# Fitting a minibinder to a bacterial GrpB family protein

This site on a bacterial GrpB family protein mixes acidic and basic side chains with aromatic rings and aliphatic patches. A binder must cover the nonpolar surfaces while finding partners for the polar groups it pulls away from water.

Target: MLREDQKKWIDHLSDDSKIKIVPFDPSSQEKFEKVKVLIQSKLGNELQIEHRGATSLGISGQDEIDIYIPVPPDEFNKYIKPLTELFGAPRSHYALERARFVTSEAGKHIDVFLINKESVGWIEGLKFENYLKEHLQALEEYRKLKELGDGLSTREYYRRKIEFINDILEKV

Starting binder, 72 residues: QTSASDTPESTQEQLDQAEEKFFREELKAFRKRKKKKKKKSPSPDDYDVDDDDDDEKALKSFAAVVFWLAYL

Every structure and every effect on binding here comes from a computer model's assessment of the interface, and none is measured. Each trial mutates the template, the best design so far.

## Trial 1: D16N and E19S

What follows from neutralizing two acids on the binder's first helix?

Prediction: D16N with E19S is predicted to boost binding and becomes the template. The acids' salt bridges to target R100 and R98 disappear. Binder N16 takes over hydrogen bonding to target Y94 from position 19, while S19 bonds to target W9. Neutral polar groups may suit these aromatic neighbours better.

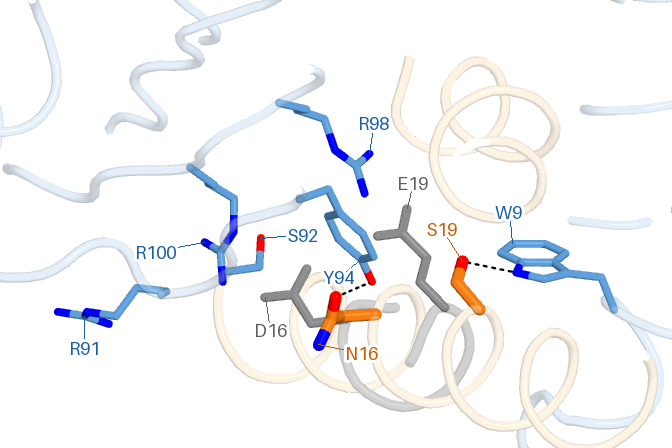
D16N and E19S near target W9, Y94, R98 and R100, with old side chains gray, new ones orange and target residues blue. Throughout, dashed lines are the polar contacts of just the one model drawn; the discussion ignores those that don't recur across predictions.

## Trial 2: F22L and F67S

What happens when two binder phenylalanines give way to smaller residues?

Prediction: F22L with F67S leaves predicted binding about the same, and the template stands. Binder L22 keeps target K8 and W9 but loses D5. Serine at 67 still touches target W9, so that contact apparently needs no ring.

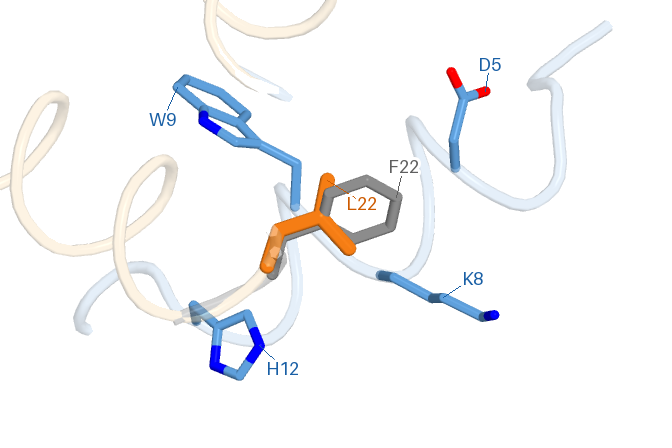
F22L beside target D5, K8, W9 and H12.

## Trial 3: Q12R and W68Q

How does the binder fare with an added arginine and glutamine replacing tryptophan?

Prediction: The Q12R, W68Q design is more likely to bind, by the model, and is carried forward. Binder position 12 still lies against target R100 and gains salt bridges to E64, D66 and D111. Binder W68 rested on target G121 and G125; glutamine touches I115 and G121 and hydrogen bonds to target Y68 and R98. Either mutation could help by satisfying polar groups.

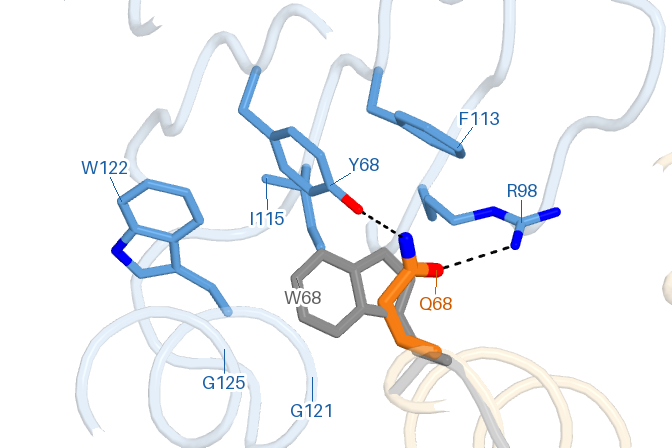
W68Q among target Y68, R98, I115 and G121.

## Trial 4: K57E and F67S

What does a charge reversal do alongside serine at binder position 67?

Prediction: K57E and F67S are predicted to boost binding, and both join the template. Binder position 57, previously without a steady partner, only grazes target A95. Binder S67 gives up target D5 and Q6, keeps W9 and hydrogen bonds to R98. That bond, absent in trial 2, may contribute, but both the template and the companion mutation differ.

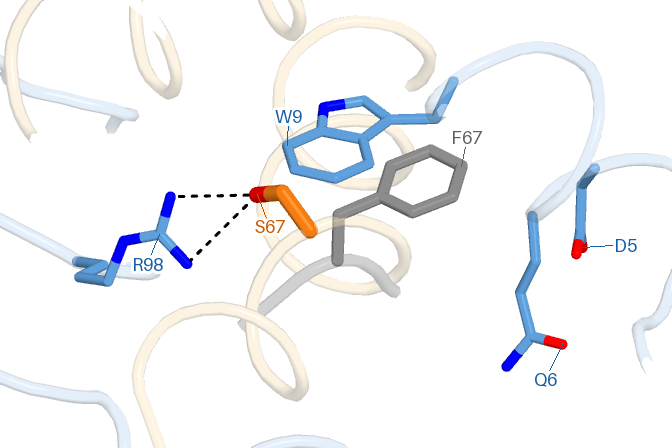
F67S with target D5, Q6, W9 and R98.

## Trial 5: T11D and A63L

What comes of adding an acid and a larger hydrophobe?

Prediction: T11D with A63L is far less likely to bind, by the model. Binder position 11 trades packing against target Y158 for a hydrogen bond to Q62, and binder L63 newly reaches target Y94. Salt bridges to target R91 and R100 pass from binder E9 to E13, suggesting a disturbed first helix.

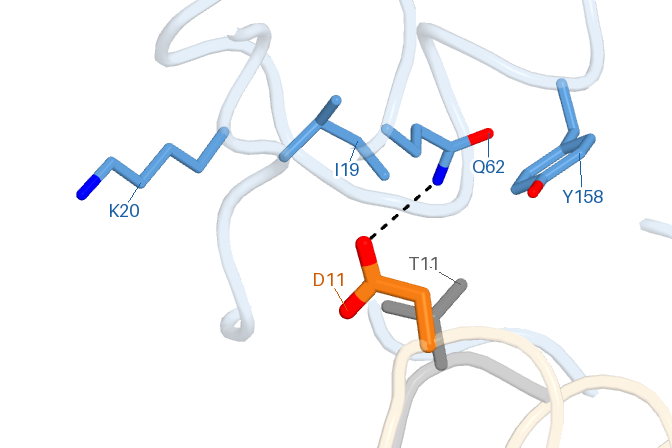
T11D near target Q62 and Y158.

## Trial 6: P8V and A64V

How does valine serve at binder positions 8 and 64?

Prediction: P8V and A64V are predicted to diminish binding. Binder V8 keeps target D63 and H109 and adds E64. Binder V64 touches target R98 but lacks alanine's backbone hydrogen bond to it, perhaps because branching hinders a close approach.

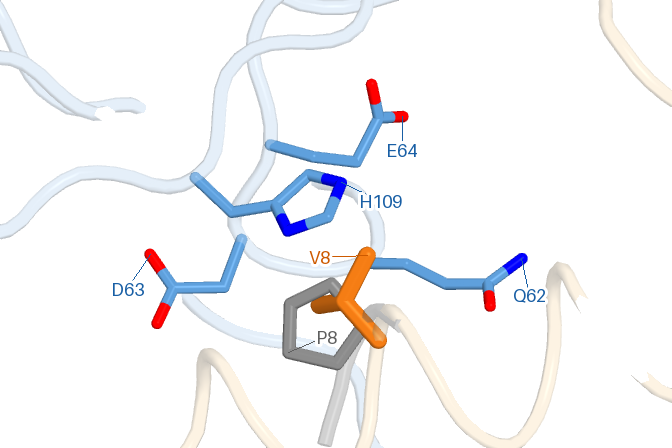
P8V beside target D63, E64 and H109.

## Trial 7: F22L and L69M

Does exchanging hydrophobes for other hydrophobes matter?

Prediction: By the model, F22L with L69M is less likely to bind. Binder L22 again loses target D5, while M69 adds target I162 to the existing I165 contact. These small changes do not clearly explain the decline.

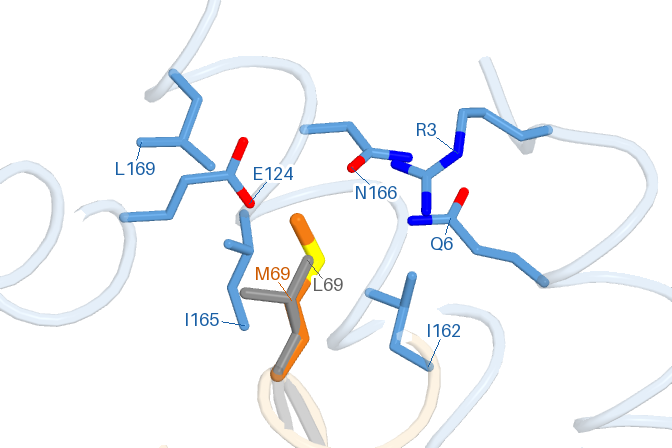
L69M near target I162 and I165.

## Trial 8: A64D and V66N

What if two small hydrophobes on the binder's second helix turn polar?

Prediction: A64D with V66N is predicted to diminish binding. The binder shifts, and its position 64 leaves target Y94, E97 and R98 to sit near target D5, where repulsion is plausible. Binder position 66 moves from target D5 and W9 to Y94 and R98, while binder S67 loses its partners.

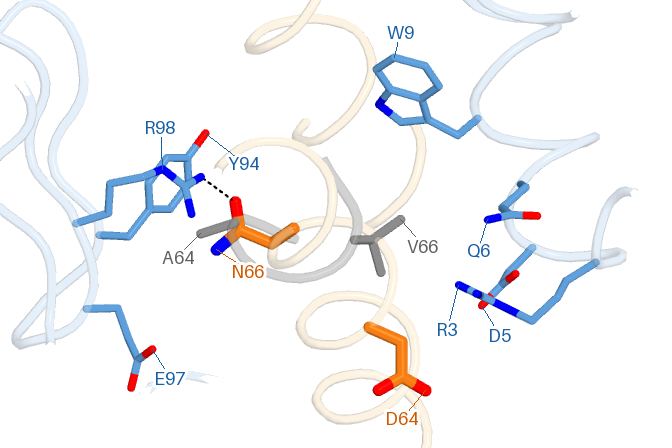
A64D and V66N with target D5, W9, Y94 and R98.

## Trial 9: E9V and F22L

How does the design respond when an acid and a ring become aliphatic?

Prediction: E9V and F22L make it less likely to bind, by the model. Binder E9 formed salt bridges with target R91 and R100, whereas valine finds no lasting partner. Binder L22 once more loses target D5. The missing charge pairing is a likely cost, though it is not isolated.

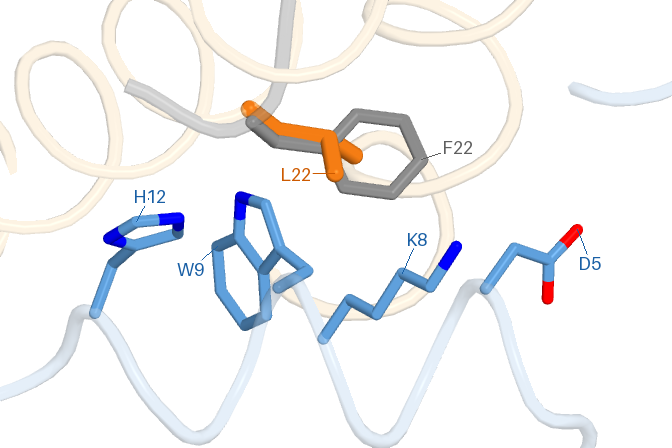
F22L alongside target D5, K8 and W9.

## Trial 10: F22W and Q68M

What do a larger ring and a thioether bring?

Prediction: Diminished binding is predicted for F22W with Q68M. Binder W22 keeps target K8 and W9 and hydrogen bonds to the D5 backbone. Binder M68 occupies glutamine's place but cannot reproduce its hydrogen bonds to target Y68 and R98. Binder L72 also loses its backbone bond to target Y142. These polar losses may outweigh the gain.

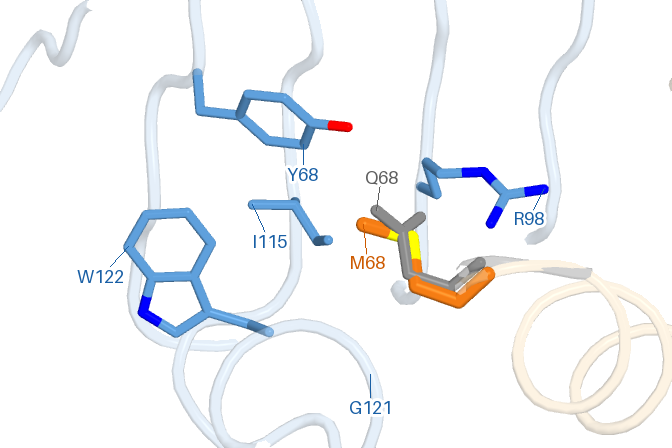
Q68M among target Y68, R98, I115 and G121.

## Trial 11: E26P and A64V

What is the effect of proline in one helix and valine in the other?

Prediction: E26P with A64V is predicted to diminish binding sharply. Proline removes the binder's salt bridge to target K8 and may strain the helix. Binder V64 again lacks the backbone bond to target R98, and binder N16 loses its bond to target Y94.

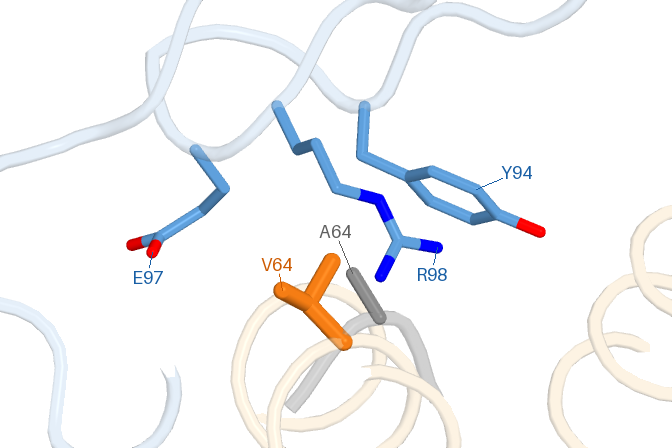
A64V beside target Y94, E97 and R98.

## Trial 12: T11N and N16F

How do an amide at binder position 11 and a ring at 16 fare?

Prediction: The T11N, N16F design is much less likely to bind, by the model. Binder position 11 leaves target Y158 to bond with the K18 backbone, and position 16 exchanges target S92 and Y94 for R100 and F113. The binder repositions and loses its E9 salt bridges, possibly to accommodate the ring.

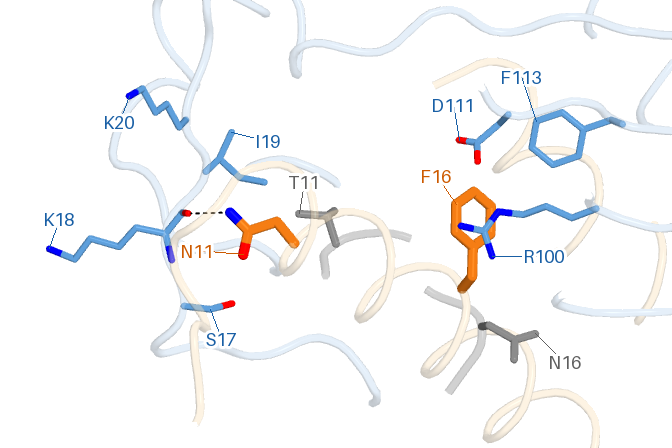
T11N and N16F with target K18, R100 and F113.

## Trial 13: T11Q and K21S

What if one polar side chain lengthens and another shortens?

Prediction: T11Q with K21S is about as likely to bind, by the model, so the template stays. Binder Q11 swaps target Y158 for Q62 and a bond to the K20 backbone. Binder S21 keeps lysine's contact with target H12 and adds a hydrogen bond. Losing this Y158 contact therefore seems tolerable in some settings.

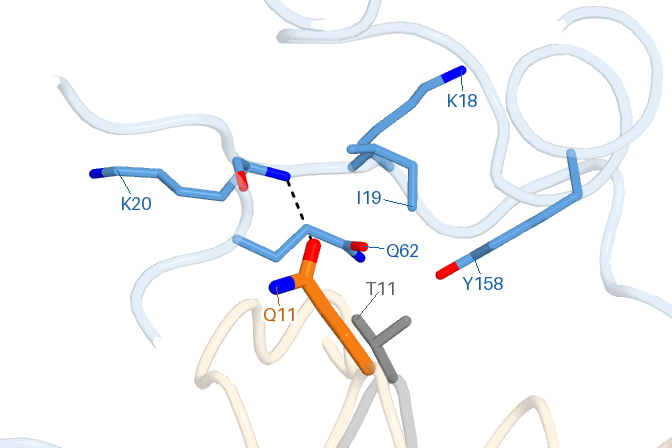
T11Q near target K20, Q62 and Y158.

## Trial 14: E9L and Y71L

What happens with a new leucine near each end of the binder?

Prediction: E9L and Y71L are predicted to diminish binding. Binder L9 forfeits the salt bridges to target R91 and R100. In an altered pose, binder position 71 moves from target R98 and F113 to E124, G125, F128 and I165. Binder R12 approaches target R98, which may add repulsion.

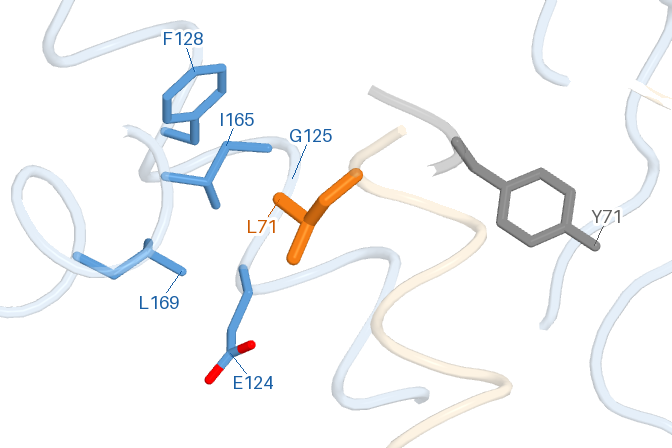
Y71L, with the old binder laid onto the new pose, near target E124, G125, F128 and I165.

## Trial 15: N16Q and E20G

What results from extending an amide and introducing glycine?

Prediction: N16Q with E20G is less likely to bind, by the model. Binder Q16 hydrogen bonds to target S92, R100 and the R91 backbone instead of Y94. Binder E20 only brushed target Y94, and glycine has no steady contact. Leaving that tyrosine, or loosening the helix with glycine, could be responsible.

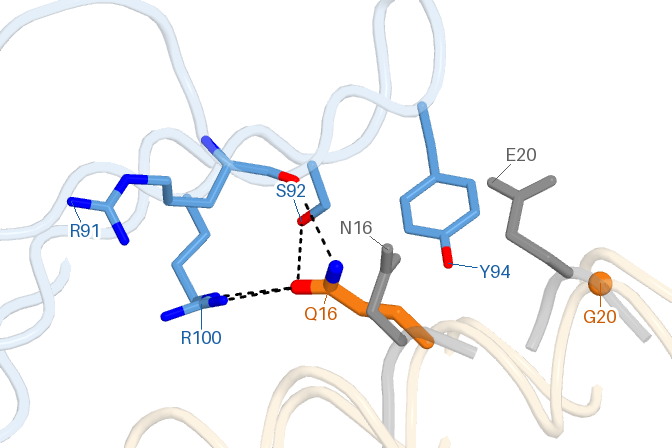
N16Q and E20G beside target R91, S92, Y94 and R100.

## The resulting design

The best design is the template from trial 4, carrying Q12R, D16N, E19S, K57E, F67S and W68Q. By the model, it is far more likely to bind than the start, and its interface is predicted with confidence.

Final binder: QTSASDTPESTREQLNQASEKFFREELKAFRKRKKKKKKKSPSPDDYDVDDDDDDEEALKSFAAVVSQLAYL

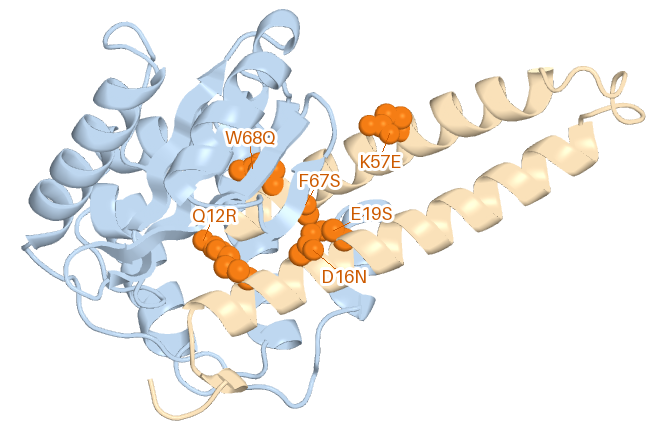
The whole complex, with the target pale blue, the binder pale orange and side chains that differ from the start as orange spheres.

## What this target wants

Because mutations come in pairs, preferences at single positions remain inferences. On the binder's first helix, the predictions favor matched charges: E9 for target R91 and R100, R12 for target E64, D66 and D111, and E26 for target K8. Between them, they favor short, neutral hydrogen bonders, with binder N16 facing target Y94 and S19 facing target W9. No design replacing binder F22 improves on its template.

On the second helix, they favor a small A64 and polar S67 and Q68, all hydrogen bonding to target R98, the alanine through its backbone. Binder V66, L69, Y71 and the terminal L72 supply the surrounding packing.

The predictions argue against hydrophobes at binder position 9, larger residues at 16, branching or negative charge at 64, and proline or glycine within the first helix's contact stretch. New contacts alone are a poor guide, since several designs gain them while losing established polar partners and are predicted to bind less well.